Substitutions in a nanobody designed against an HTH LytTR-type domain

The target was an HTH LytTR-type domain-containing protein from Planococcaceae.

Target sequence: MEQLTASRFLTVRQEEDWKPLRLSAITHVESLHKKTWVYADGEAYSVSHPLKDLERRLPEDFVRIHRSFIVNLLAVERITRDLASNLVMVLVDGSELPVGQSYVAEVKRVLGM

Starting nanobody (VHH), numbered sequentially along the chain: QVQLQESGGGLVQAGGSLRLSCAASGSTVSRNNMGWYRQAPGKEREFVAGITSNGIKIYADSVKGRFTISRDNDTVYLQMNSLKPEDTAVYYCAAPRGGGSLLEEFIDYWGQGTQVTVSS

All structures and binding outcomes described here were computed by structure prediction, not measured.

Round 1. The starting design served as the first template, and its substitution I56H replaced a CDR2 isoleucine that lay against target residues Tyr39, Gly42, Glu43 and Ala44. The variant was predicted to bind much more weakly. It could not be placed reliably on the target, possibly because a flat, polar imidazole fitted poorly where a branched hydrocarbon had rested.

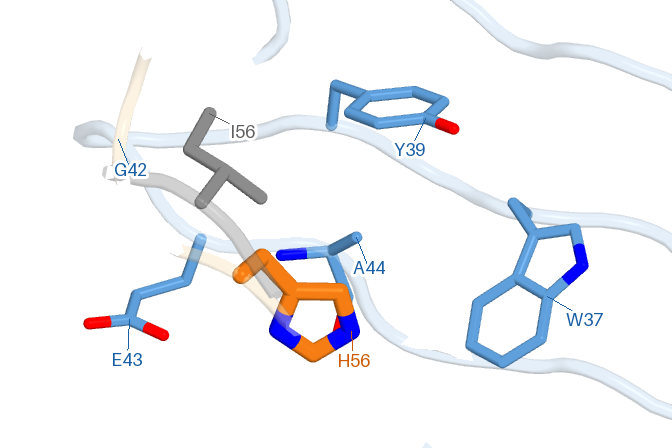
I56H near target Tyr39, Gly42, Glu43 and Ala44, with the old side chain in gray, the new one in orange and target residues in blue. Here and below, any dashes link polar atoms that lie close in one sampled model; a bond that most other predictions lack is treated as absent in the text.

Round 2. L102F changed a CDR3 leucine that only grazed the target's Glu30 and Leu32. The substitution was predicted to improve binding and entered the template. Phe102 settled against Leu32, suggesting that the larger ring reached nonpolar surface that leucine had left largely uncovered.

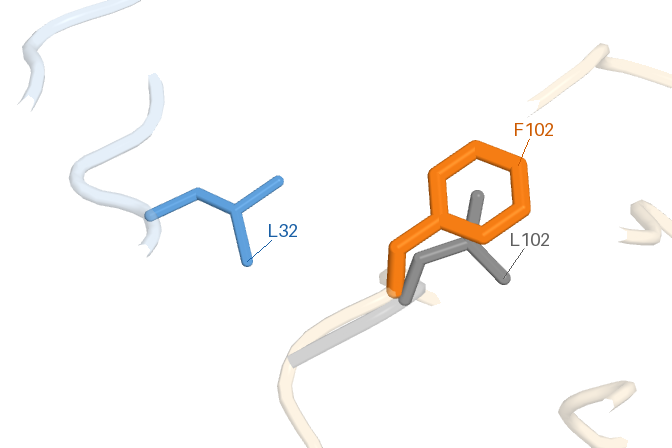
L102F beside target Leu32.

Round 3. G99S added a side chain to a CDR3 glycine whose backbone was hydrogen-bonded to that of target Glu96. This variant underperformed the template in silico by a wide margin, and no dependable binding pose emerged. The close approach of the two backbones may have required glycine's small size or conformational freedom.

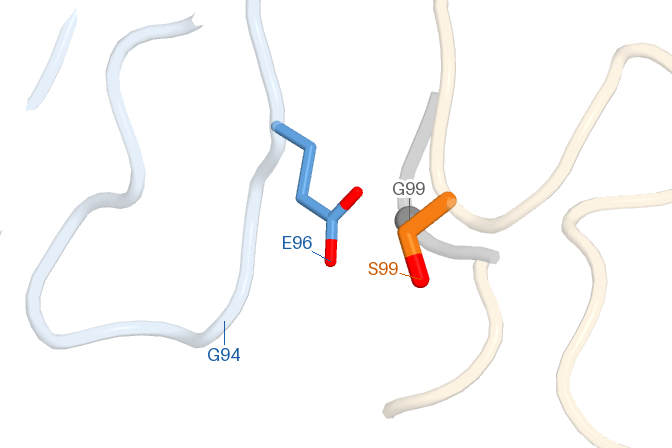
G99S with target Gly94 and Glu96.

Round 4. S101L and E105D were made together in CDR3. Ser101 had formed a hydrogen bond with target Glu30 and rested on Phe69, while Glu105 had formed a salt bridge with target Arg67. The pair was predicted to impair binding severely, leaving the complex uncertain. Leucine lacks serine's hydroxyl and aspartate has less reach than glutamate, so either change could have been responsible.

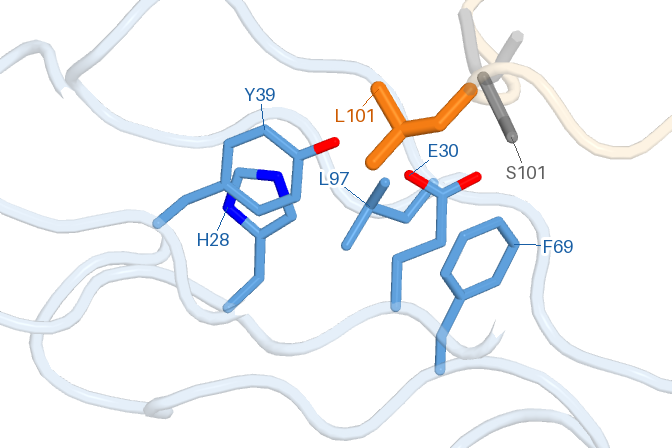
S101L among target residues including Glu30, Tyr39 and Phe69.

Round 5. I56R put a long, positively charged side chain in place of the CDR2 isoleucine that contacted target Tyr39 and Gly42 through Ala44. The variant was predicted to bind far more weakly and had no well-defined pose. Despite the nearby negative charge of Glu43, this site appeared to favor compact nonpolar packing.

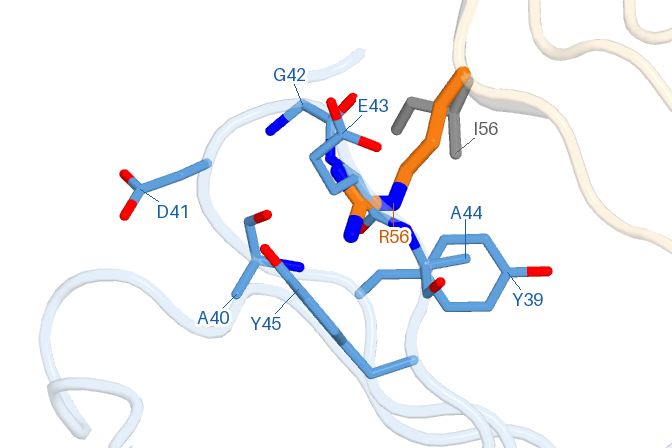
I56R laid onto the earlier design's pose, with target Tyr39 through Tyr45.

Round 6. Y59L in CDR2 was combined with G100F in CDR3. Tyr59 had made only glancing contact with target Trp37, as had Gly100 with target Glu96. The variant greatly outperformed the template in silico, and both substitutions were carried forward. Leu59 remained peripheral, whereas Phe100 lay across Val88, Glu96 and Pro98. The nanobody's Ile58 also gained contact with target Ala44, and the Gly99 backbone made a second hydrogen bond to Glu96. Burial of the new ring was a plausible explanation, although this round did not separate the two changes.

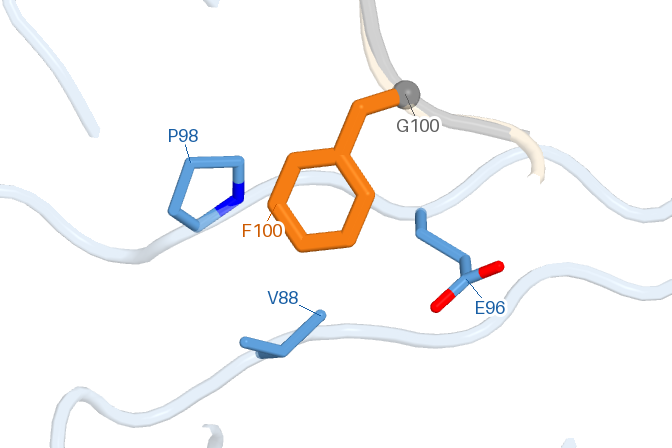
G100F with target Val88, Glu96 and Pro98.

Round 7. F102L and L103D altered adjacent CDR3 residues, both of which touched target Leu32, with Leu103 also reaching Phe69. The combination was predicted to impair binding. Leu102 kept no consistent contact, and Asp103 formed a salt bridge with target Arg67. That ion pair evidently did not offset the lost nonpolar packing, and the reversal of round 2 may alone have accounted for the decline.

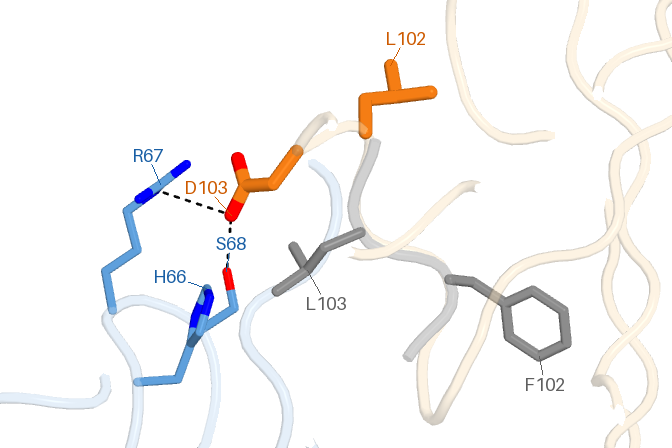
L103D and F102L, with the old binder laid onto the new pose, near target His66, Arg67 and Ser68.

Round 8. G99V was paired with L103D, replacing the glycine hydrogen-bonded to target Glu96 and the leucine resting on target Leu32 and Phe69. The resulting design underperformed heavily in silico. Val99 touched Ser95 and Glu96 but lacked the backbone hydrogen bonds, and Asp103 retained only Leu32. A new salt bridge from the nanobody's Arg31 to Glu96 did not compensate. Round 3 made position 99 the likelier cause, though Asp103 may have contributed.

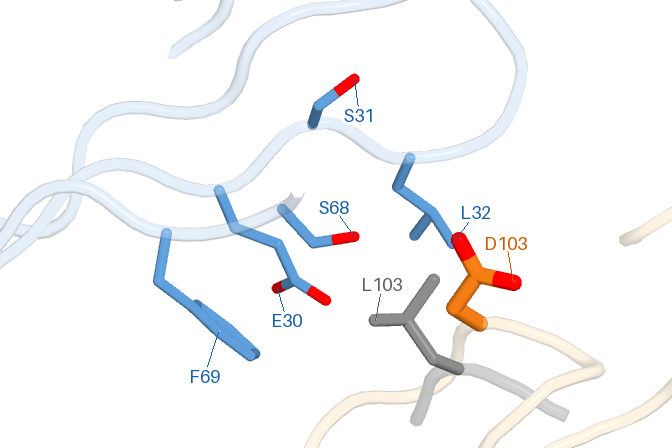
L103D with target Glu30, Ser31, Leu32, Ser68 and Phe69.

Round 9. L103S placed a small polar residue where the CDR3 leucine had met target Leu32 and Phe69. Predicted binding was essentially unchanged, and the template kept Leu103. Ser103 merely brushed Leu32 and His33, and the nanobody's framework residue Phe47 lost contact with Leu32. The packing of Leu103 therefore seemed dispensable, perhaps because Phe102 covered the same target leucine.

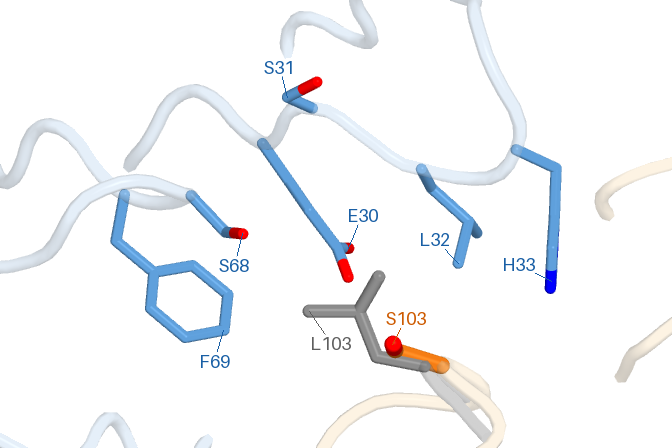
L103S near target Leu32, His33 and Phe69.

Round 10. I56L and S101Y were introduced together. Ile56 had occupied the target surface formed by Tyr39, Gly42, Glu43 and Ala44, and Ser101 had hydrogen-bonded to target Glu30 beside Phe69. The variant was predicted to bind much more weakly, with no trustworthy arrangement of the two chains. Tyrosine may have been too bulky for the serine's site, but the altered branching at position 56 could also have mattered.

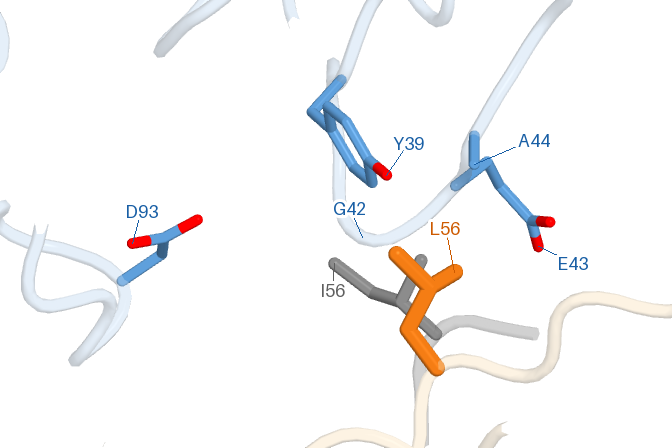
I56L with target Tyr39, Gly42, Glu43, Ala44 and Asp93.

Round 11. I56L was next made alone, exchanging the isoleucine on target Tyr39 and Gly42 through Ala44 for its isomer. It underperformed in silico, although less severely than the double substitution. Leu56 kept Tyr39, Glu43 and Ala44 but lost Gly42, and the nanobody's Ile58 no longer reached Ala44. Shape thus appeared to matter as well as hydrophobicity, and the comparison suggested that Tyr101 had added to the loss in round 10.

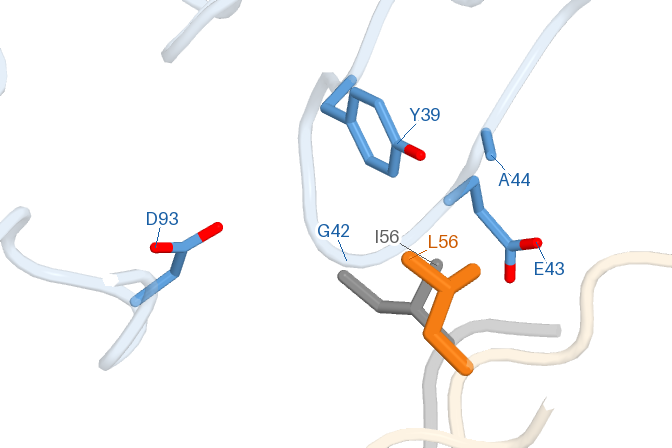
I56L alone, near target Tyr39, Gly42, Glu43, Ala44 and Asp93.

Round 12. F100N replaced the CDR3 ring covering target Val88, Glu96 and Pro98 with a short amide. This was predicted to impair binding greatly. Asn100 scarcely reached Glu96, and neighboring Gly99 lost its second hydrogen bond to that residue. Because Leu59 was still present, the result supported Phe100 as the main source of the gain in round 6, probably through nonpolar burial and a steadier loop backbone.

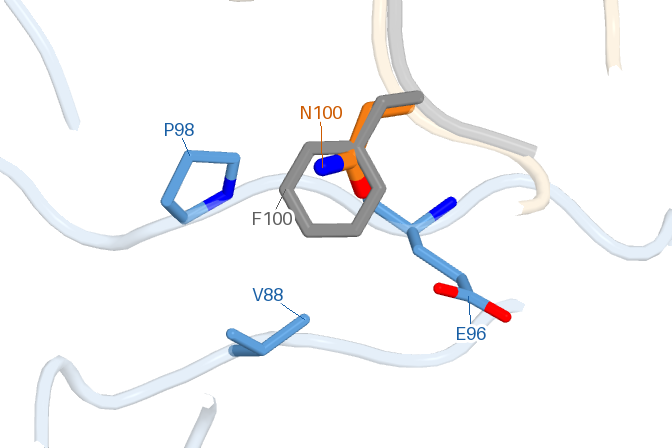
F100N with target Val88, Glu96 and Pro98.

Round 13. I58P in CDR2 accompanied G99Y in CDR3. Ile58 had contacted target Trp37, Tyr39 and Ala44, while Gly99 had made two hydrogen bonds to target Glu96. The design was predicted to bind far more weakly, and its position on the target was unresolved. Proline could have distorted the CDR2 backbone and tyrosine could have crowded the approach to Glu96, but their effects were not separable.

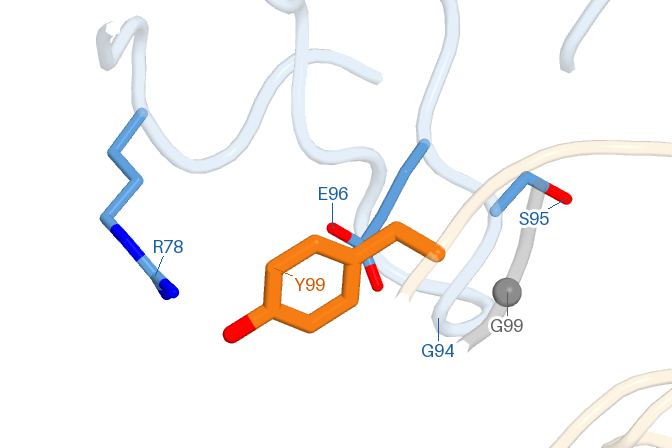
G99Y laid onto the earlier design's pose, with target Arg78, Gly94, Ser95 and Glu96.

Round 14. F100G and F102L restored two starting residues, removing one ring from target Val88, Glu96 and Pro98 and another from target Leu32. In silico, the variant underperformed substantially. Gly100 only skimmed Glu96, and Leu102 only skimmed Glu30 and Leu32. Also lost were the hydrogen bond from the nanobody's Asn54 to the target's Asp93 backbone, the contact of Ile58 with Ala44, and the second bond from Gly99 to Glu96. In keeping with rounds 2 and 12, the rings appeared to help seat the wider interface.

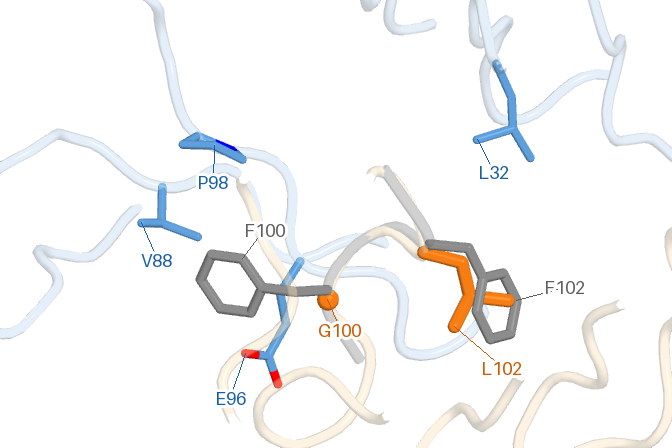
F100G and F102L with target Leu32, Val88, Glu96 and Pro98.

Round 15. G99L introduced an aliphatic side chain at the CDR3 glycine that was doubly hydrogen-bonded to target Glu96. A large impairment of binding was predicted. Leu99 touched Gly94 and Glu96, but both hydrogen bonds disappeared, as did the contact between the nanobody's Ile58 and target Ala44. Together with the other replacements at this position, this suggested that a side chain obstructed the backbone pairing.

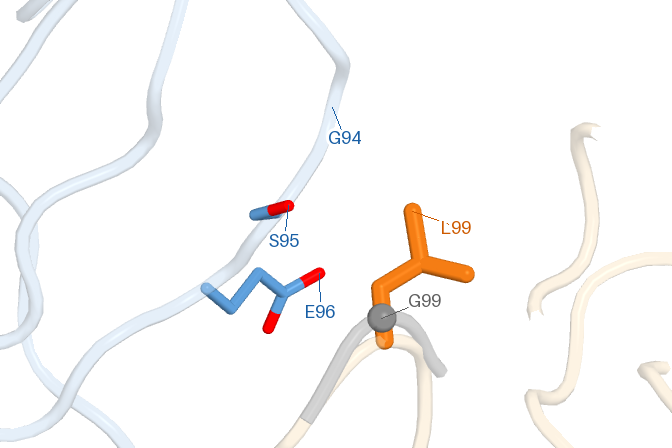
G99L with target Gly94, Ser95 and Glu96.

Round 16. P96T replaced the nanobody's Pro96, a CDR3 residue with no persistent target contact. The variant was predicted to bind more tightly and became the template. Thr96 likewise stayed clear of the target, and the nanobody's Phe47 lost contact with target Leu32. The contacts did not explain the gain, although removing proline's backbone constraint may have eased the loop's conformation.

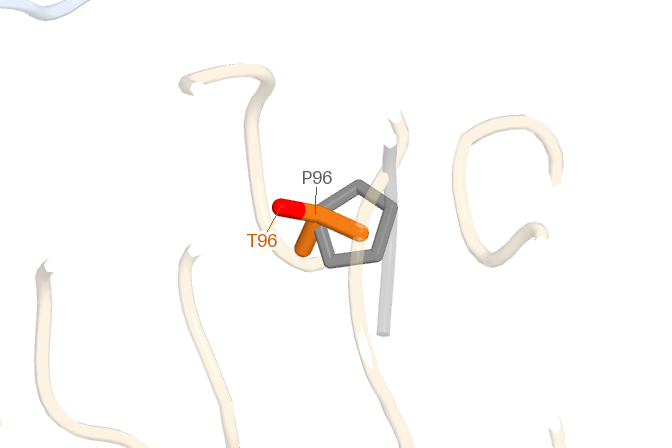
P96T, with no target residue close enough to be drawn.

The best design overall was that of round 16, carrying Y59L, P96T, G100F and L102F. It was predicted to bind much more tightly than the starting nanobody, with a confidently modelled interface.

Final sequence: QVQLQESGGGLVQAGGSLRLSCAASGSTVSRNNMGWYRQAPGKEREFVAGITSNGIKILADSVKGRFTISRDNDTVYLQMNSLKPEDTAVYYCAATRGGFSFLEEFIDYWGQGTQVTVSS

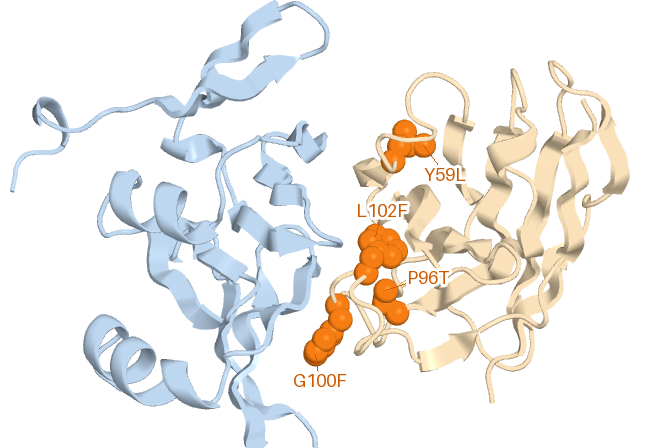
The final complex, with the target in pale blue, the nanobody in pale orange and side chains that differ from the start as orange spheres.

Against this target, the predictions favored a CDR3 that paired its backbone with a target strand and covered the nearby nonpolar surface with aromatic rings. Gly99 provided the pairing with target Glu96, Phe100 covered Val88 and Pro98, and Phe102 covered Leu32. In CDR2, the preferred residue at position 56 was isoleucine, fitted against target Tyr39 and Gly42 through Ala44. Threonine was favored over proline at nanobody position 96, away from the interface, while position 103 tolerated serine.

Other nanobody contacts were retained without being tested individually. Small, polar Ser101 bonded to target Glu30, and Asn54 to the Asp93 backbone. Acidic Asp61 and Glu105 paired with Lys35 and Arg67, respectively. Nonpolar Ile58 lay on Trp37, Tyr39 and Ala44, Phe106 on Phe69 and Pro98, and Phe47 on His33.

The predictions disfavored every side chain tried at position 99, small residues at 100, leucine at 102, and histidine, arginine or even leucine at 56. Bulky residues at 101, proline at 58 and aspartate at 103 or 105 were also suspect, though each appeared only in combination. Neither variant that gained a salt bridge made up for the packing or backbone hydrogen bonds it gave up.